Client: The target is a YdhG-like domain-containing protein: MPLRPAEGAPEKLIPVFQELKKLLVPFAAGLKVTDEPRHYALTGPSTPASRGKEVWFGGAVVAKRYVSFHLMPVYAFPDLLRNVSPALKQRMQGKSCFNFTRIDPELISELKRLVKSGYARFKKEGLISS

The starting design is a 91-residue minibinder: DEELDVFYALMLFERLKMMSGADDEEAEELYEKKKEFDKEFDEFMKKMKRSRRRSSRRAGGEEKKFFKKIKKKIAKKLAEAYERFKRRRRQ

A model of the two together, with the target as the first chain:
């Protein structure tokens, strides 16, 4: 059942969401895609390494006060965060979620590289087979 | 593998947190509970790293018991949160 964003989410967050969604779109081939006005997510089908479980790769959602960007590879493999800048780390909530209220081109570029590294790591570990 | 099972339970919890993000109160509650689980997991792994230096057999038994226990805690909270999420969406 798809998550629906809260009605009345601030319109100024939609551009932020669209930019964060762009970081995930290149990795959609072979994955299950949730593509909604305020919610984008990629989920991999089960693999032998995931023992019959679908594996969530990541997603973005418009929340009330920010856009939340989730990247599960950094939760599974914290070493991917070794070289993350203090500025990007300050946007983290928990181990795998990054919250944004505006676009910072340097942080987006850094996050883009992290998404690529996360995808490569999930493929290496057999959690995504495409 | 008990560690892999815990990872999947935590991953599902994180996804539910994301799906609830449009509801500030529920999202905040899930965030705080997830933070508690992450802390408990991290402290146990730190303890087990020290224990493995002394005896791998004993560390293996404690590790399995811990993963079973925390998996049960996560599953219970996840089920409670999911039922609240479903009730709100039906109103």
């Amino acid at each position: 059942m798809p998550l629906r964003p809260a009605e009345g989410a601030p319109e100024k967050l939609i551009p932020v969401f669209q930019e964060l969604k762009k970081l995930l779109v290149p990795f959609a081939a072979g994955l299950k895609v949730t593509d909604e006005p305020r919610h984008y997510a990629l989920t991999g089908p089960s693999t032998p390494a995931s023992r019959g479980k679908e594996v969530w790769f990541g997603g973005a959602v418009v929340a009330k006060r920010y856009v939340s960007f989730h990247l599960m590879p950094v939760y599974a493999f914290p070493d991917l965060l070794r070289n993350v800048s203090p500025a990007l780390k300050q946007r983290m909530q928990g181990k795998s979620c990054f919250n944004f209220t505006r676009i910072d081109p340097e942080l987006i570029s850094e996050l883009k590289r992290l998404v690529k590294s996360g995808y490569a790591r999930f493929k290496k570990e057999g959690l995504i087979s495409s | 593998d008990e560690e892999l099972d815990v990872f999947y339970a935590l991953m599902l919890f994180e996804r539910l947190k994301m799906m609830s993000g449009a509801d500030d109160e529920e999202a905040e509650e899930l965030y705080e509970k997830k933070k508690e689980f992450d802390k408990e997991f991290d402290e146990f792994m730190k303890k087990m790293k020290r224990s493995r230096r002394r005896s791998s057999r004993r560390a293996g038994g404690e590790e399995k018991k811990f993963f079973k226990k925390i998996k049960k805690k996560i599953a219970k909270k996840l089920a409670e949160a999911y039922e609240r999420f479903k009730r709100r969406r039906r109103q």

Where do they meet?

Consultant: Binder helix 1 lies across target V55, W56, H70, M72 and Y75, with R51 and K53 near its start. A loop leads to helix 2, which reaches target K64, Y75, Q93 and K95. All structures and binding effects here are computed predictions, not measurements.

Client: The starting design is our first template, the design each round builds on. What about E14W? Binder E14 rests against target W56 and hydrogen-bonds to H70.

Consultant: Predicted affinity is lower, and the binder's placement becomes uncertain. Tryptophan probably cannot replace the carboxylate as a partner for that histidine.

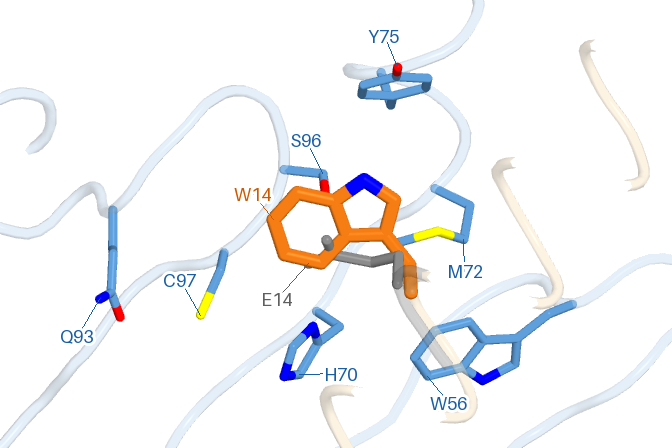
E14W near target W56 and H70, with the old side chain gray, the new one orange and target residues blue. In every panel, a dashed line is a polar contact in that particular model; the text counts only contacts that most of the models share.

Client: And L10K, at a helix 1 leucine lying against target Y75?

Consultant: The modelled interaction gets weaker, with no reliable pose. The tyrosine ring likely prefers a nonpolar neighbour to a charge.

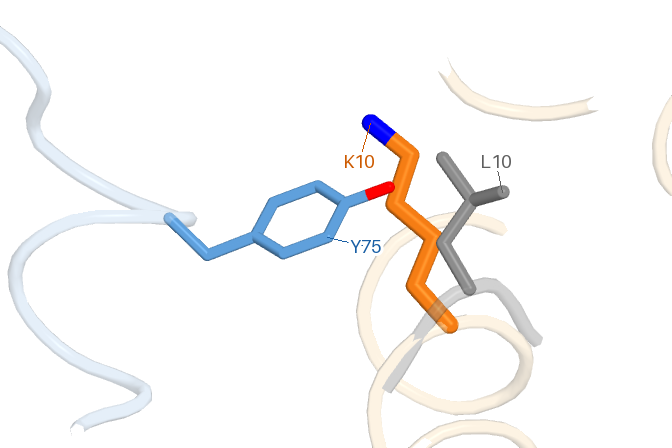
L10K beside target Y75.

Client: K34M changes a helix 2 lysine that only grazes target Y75.

Consultant: Computed binding goes down and the pose is uncertain. So slight a contact doesn't explain the loss.

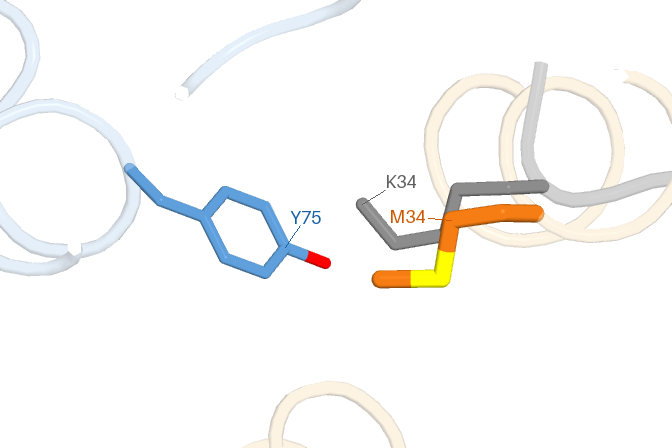
K34M beside target Y75.

Client: What about A22E+D24E? Loop residue A22 has no steady partner, while D24, on helix 2, forms a salt bridge with target K64.

Consultant: Predicted binding is much stronger, and this becomes the template. E22 pairs with target R38, E24 bridges both K64 and R65, and binder G21 gains a backbone hydrogen bond to target K64. Glutamate's reach and charge seem to suit this basic patch, though neither mutation can be credited alone.

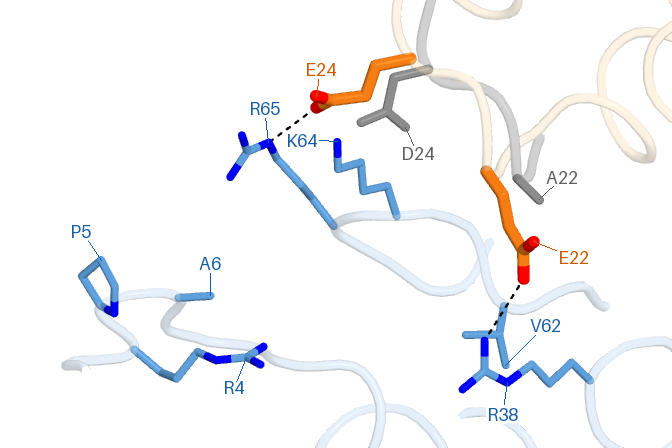
A22E+D24E near target R38, K64 and R65.

Client: In F7K+E14I, F7 starts against target Y75 and A76, and E14 against W56, M72 and its hydrogen-bond partner H70.

Consultant: The pair is predicted to destabilize the complex greatly, leaving no trustworthy arrangement. Losing the aromatic packing, the hydrogen bond or both could be responsible.

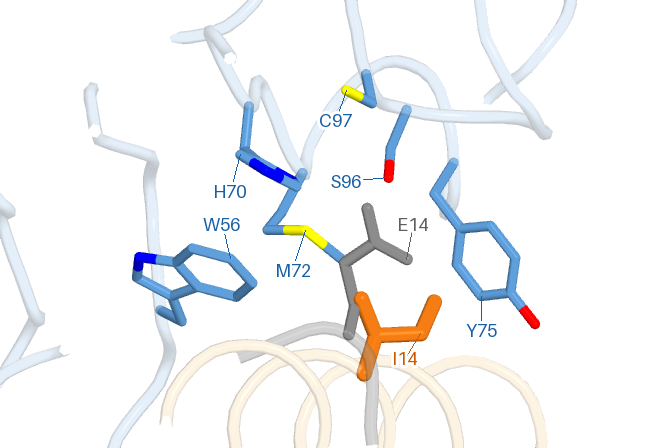
E14I near target W56, H70 and M72.

Client: And R15N+D38P? R15 hydrogen-bonds to target H39 and lies on W56. D38 hydrogen-bonds to target Y75 and touches K95.

Consultant: Predicted affinity is far lower, and the new contacts are unclear. Asparagine may be too short, and proline, lacking a backbone NH, may disrupt helix 2. Their effects can't be separated.

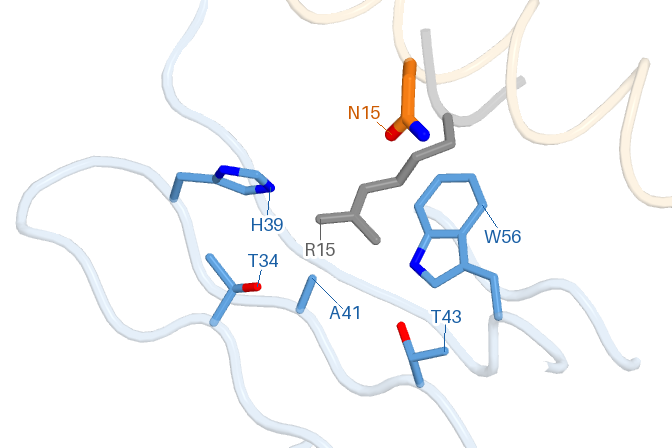
R15N near target H39 and W56.

Client: F7Y+L10I alters two residues touching target Y75, with F7 also meeting A76.

Consultant: Computed binding falls sharply, without a dependable pose. An added hydroxyl and a shifted branch are small changes, so the fit around that tyrosine may be exacting. Either could be at fault.

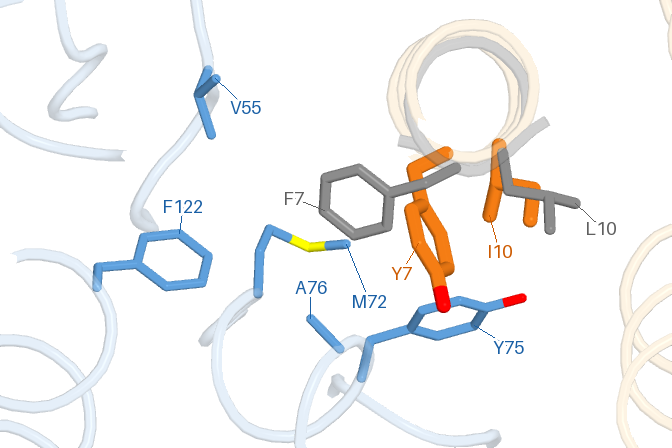
F7Y+L10I near target M72, Y75 and A76.

Client: What does G21A do? This loop glycine has the backbone hydrogen bond to target K64.

Consultant: The modelled interaction gets stronger, so G21A joins the template. A21 sits against target V61 and A63, and the hydrogen bond no longer appears. Its methyl group probably fills a small nonpolar space.

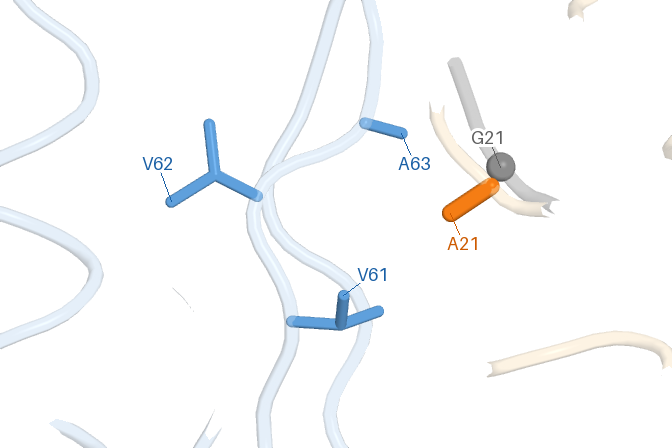
G21A beside target V61, V62 and A63.

Client: Then M18L+E24Q. M18, on helix 1, nestles among target H39, W56, G59, A60, V61 and H70. E24 touches target K64 and forms a salt bridge with R65.

Consultant: Predicted binding is much weaker, and the binder can't be placed reliably. Branched leucine may fit where flexible methionine did only poorly, while glutamine removes the charge. Both are plausible causes.

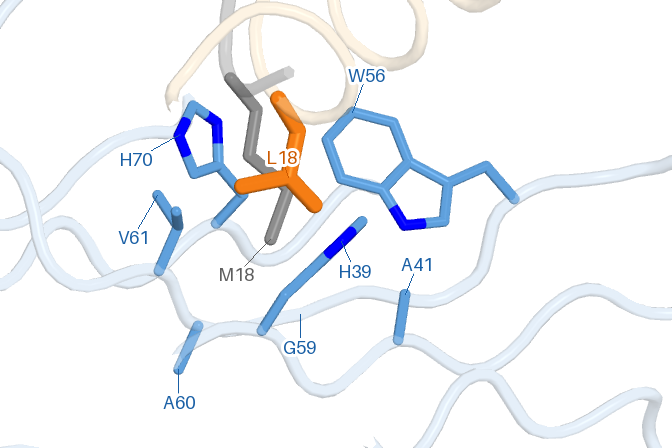
M18L among target H39, W56, V61 and H70.

Client: K17I+M18T changes that same methionine, plus a lysine that just brushes target H70, Q93 and C97.

Consultant: Computed binding drops steeply. The binder shifts: I17 has no steady partner, and T18 touches target V61 and hydrogen-bonds to S68 and H70. Binder M11 leaves target V55 and W56 for Y75, which binder L10 loses, while binder E14 gains target Y75 and G94. The new contacts apparently don't compensate for the lost packing.

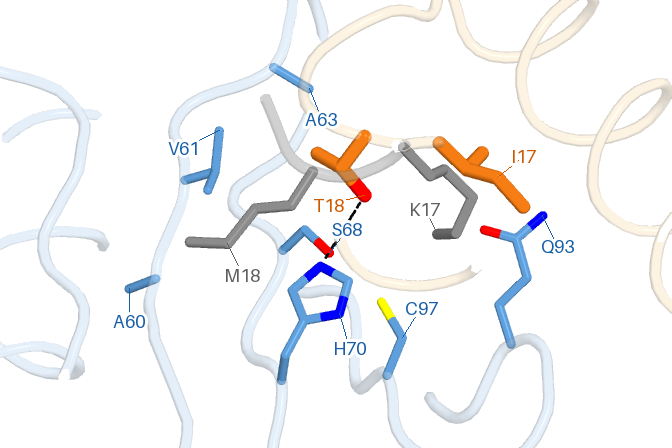
K17I+M18T near target V61, S68, H70 and Q93.

Client: How about E14A+Y31W? E14 meets target W56, H70 and M72, and Y31, on helix 2, meets target P2 and Q93.

Consultant: Predicted affinity is much lower. A14 keeps only target M72, W31 touches target Q93 and G94, and binder E24 loses its packing against target R65. The missing histidine hydrogen bond is a suspect, but this round can't isolate it.

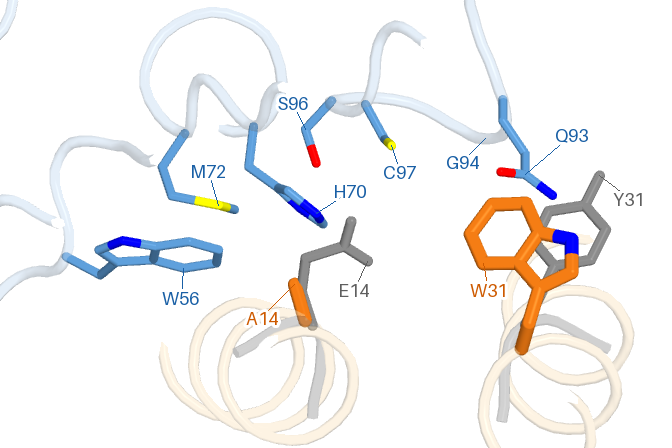
E14A+Y31W near target H70, M72, Q93 and G94.

Client: And E14A alone, starting from those same contacts?

Consultant: The modelled interaction is far weaker, with no clear pose, so this mutation is damaging by itself. Tryptophan, isoleucine and alanine all lack the carboxylate, which suggests its bond to target H70 matters.

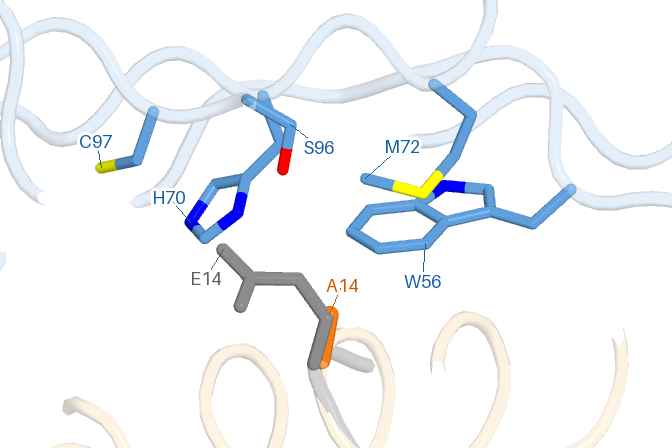
E14A near target W56, H70 and M72.

Client: M18A+E22M changes the methionine in the hollow by target W56 and V61, and the glutamate paired with target R38.

Consultant: Together they are predicted to destabilize the complex severely. A18 retains only target W56 and H70, and M22 has no lasting contact. Binder E14 also loses packing on target H70, and binder A21 on target V61. An underfilled hollow and a missing salt bridge may both contribute.

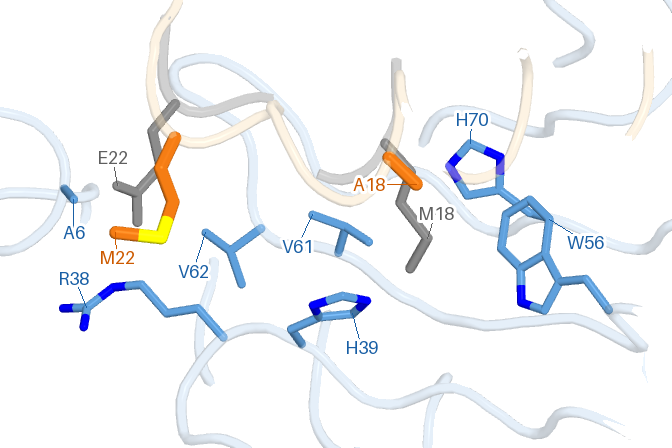
M18A+E22M near target R38, W56, V61 and H70.

Client: What about Y8Q? This helix 1 tyrosine leans on target K53.

Consultant: Computed binding goes down a long way. Q8 still touches that lysine, while distant binder E24 loses packing against target R65. The local contacts don't explain so large a change.

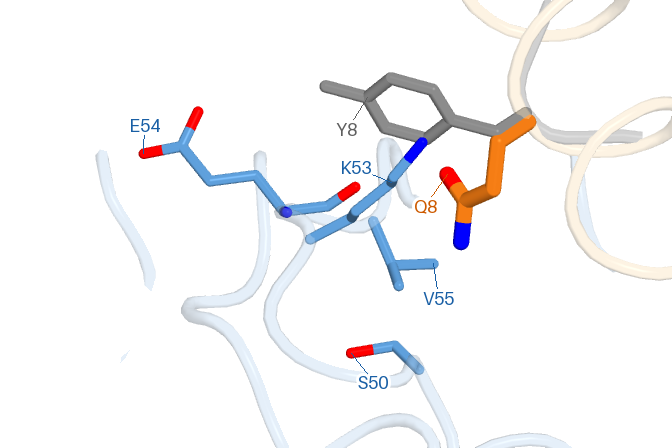
Y8Q near target S50, K53 and V55.

Client: And Y8D, at the same tyrosine against target K53?

Consultant: Predicted binding is far weaker, and no convincing pose emerges. Despite the nearby positive charge, this position may need a ring more than a polar group.

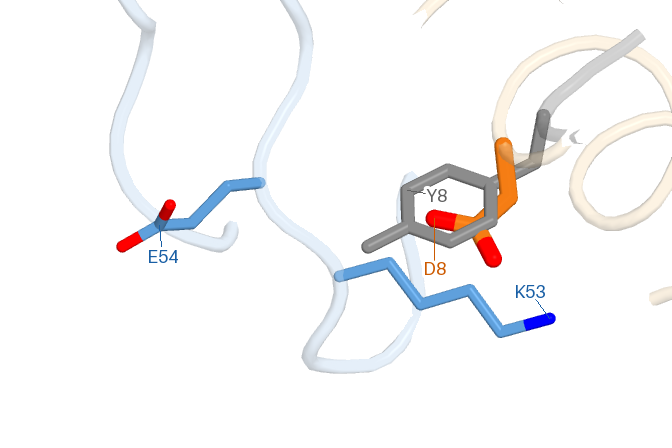
Y8D beside target K53 and E54.

Client: Y8F+F41R changes that tyrosine along with F41, a helix 2 residue with no steady target contact.

Consultant: Predicted affinity is higher, and both mutations enter the template. F8 touches target S50 and V55 as well as K53, and R41 hydrogen-bonds to target Y75. The ring may settle better without its hydroxyl, though either mutation could supply the gain.

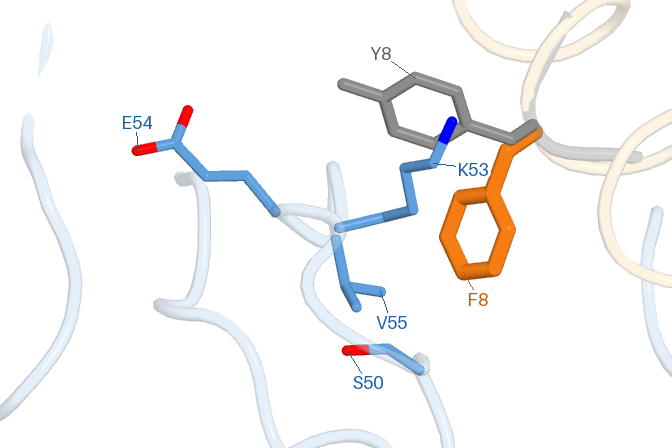
Y8F near target S50, K53 and V55.

Client: What happens with R41T, given that hydrogen bond to target Y75?

Consultant: Computed binding is essentially unchanged, and the template keeps R41. T41 makes no steady contact, so the bond seems dispensable. That points toward Y8F in the previous round, although removing F41 might also have helped.

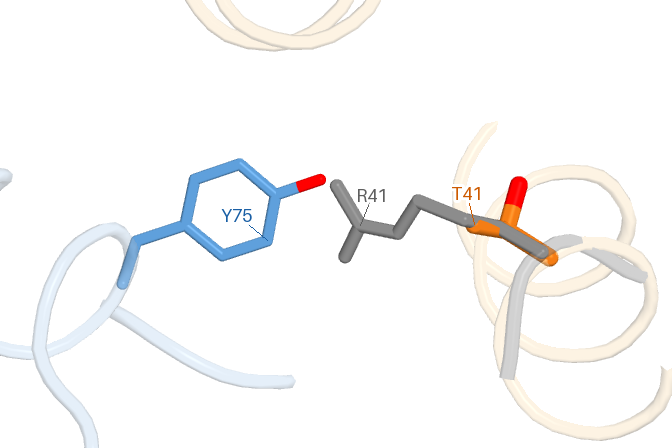
R41T beside target Y75.

Client: And E24L? E24 lies against target K64 and pairs with R65.

Consultant: The modelled interaction gets much weaker, and the placement is unreliable. Leucine can't form a salt bridge, so this basic patch probably needs an acid, consistent with the round containing E24Q.

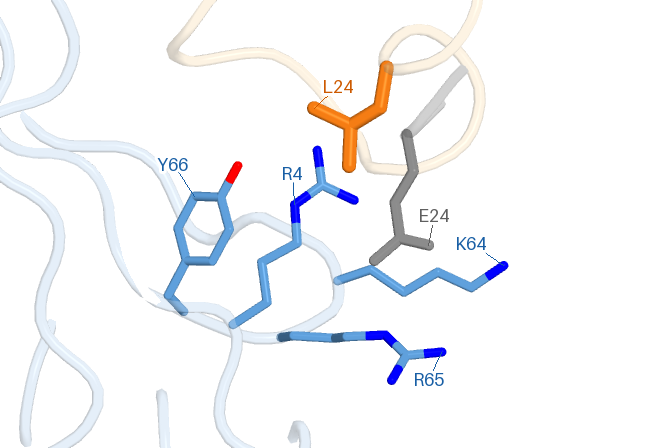
E24L, laid onto the template's pose, near target K64 and R65.

Client: Which design comes out best overall?

Consultant: The one carrying Y8F+G21A+A22E+D24E+F41R: DEELDVFFALMLFERLKMMSAEDEEEAEELYEKKKEFDKERDEFMKKMKRSRRRSSRRAGGEEKKFFKKIKKKIAKKLAEAYERFKRRRRQ

Its predicted binding is far stronger than the starting design's, and its interface is modelled with confidence.

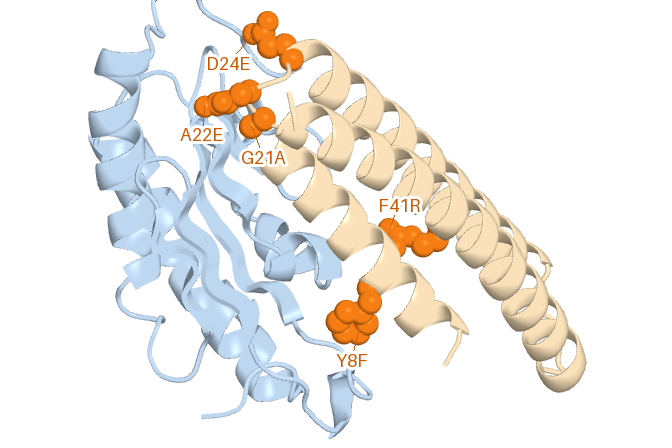
The final complex, with the target pale blue, the binder pale orange and side chains that differ from the start as orange spheres.

Client: So what does this target want from a binder?

Consultant: The predictions favor a closely fitted helix 1: methionine at 18 in the hollow by target W56 and V61, glutamate at 14 for target H70, and an aromatic ring at 8, probably best as phenylalanine. Keep binder F7 and L10 against target Y75. Binder M11, R15 and D38 also contact this central surface, though their individual worth is untested.

Around the loop, they favor alanine at 21 against target V61 and A63, and glutamates at 22 and 24 facing target R38, K64 and R65. Binder position 41 accepts arginine or threonine.

Avoid removing the acids at binder 14 and 24, putting small polar residues at 8 or lysine at 10, and replacing K34 with methionine. Be wary of replacing M18 or putting proline in helix 2, though that evidence comes only from paired mutations.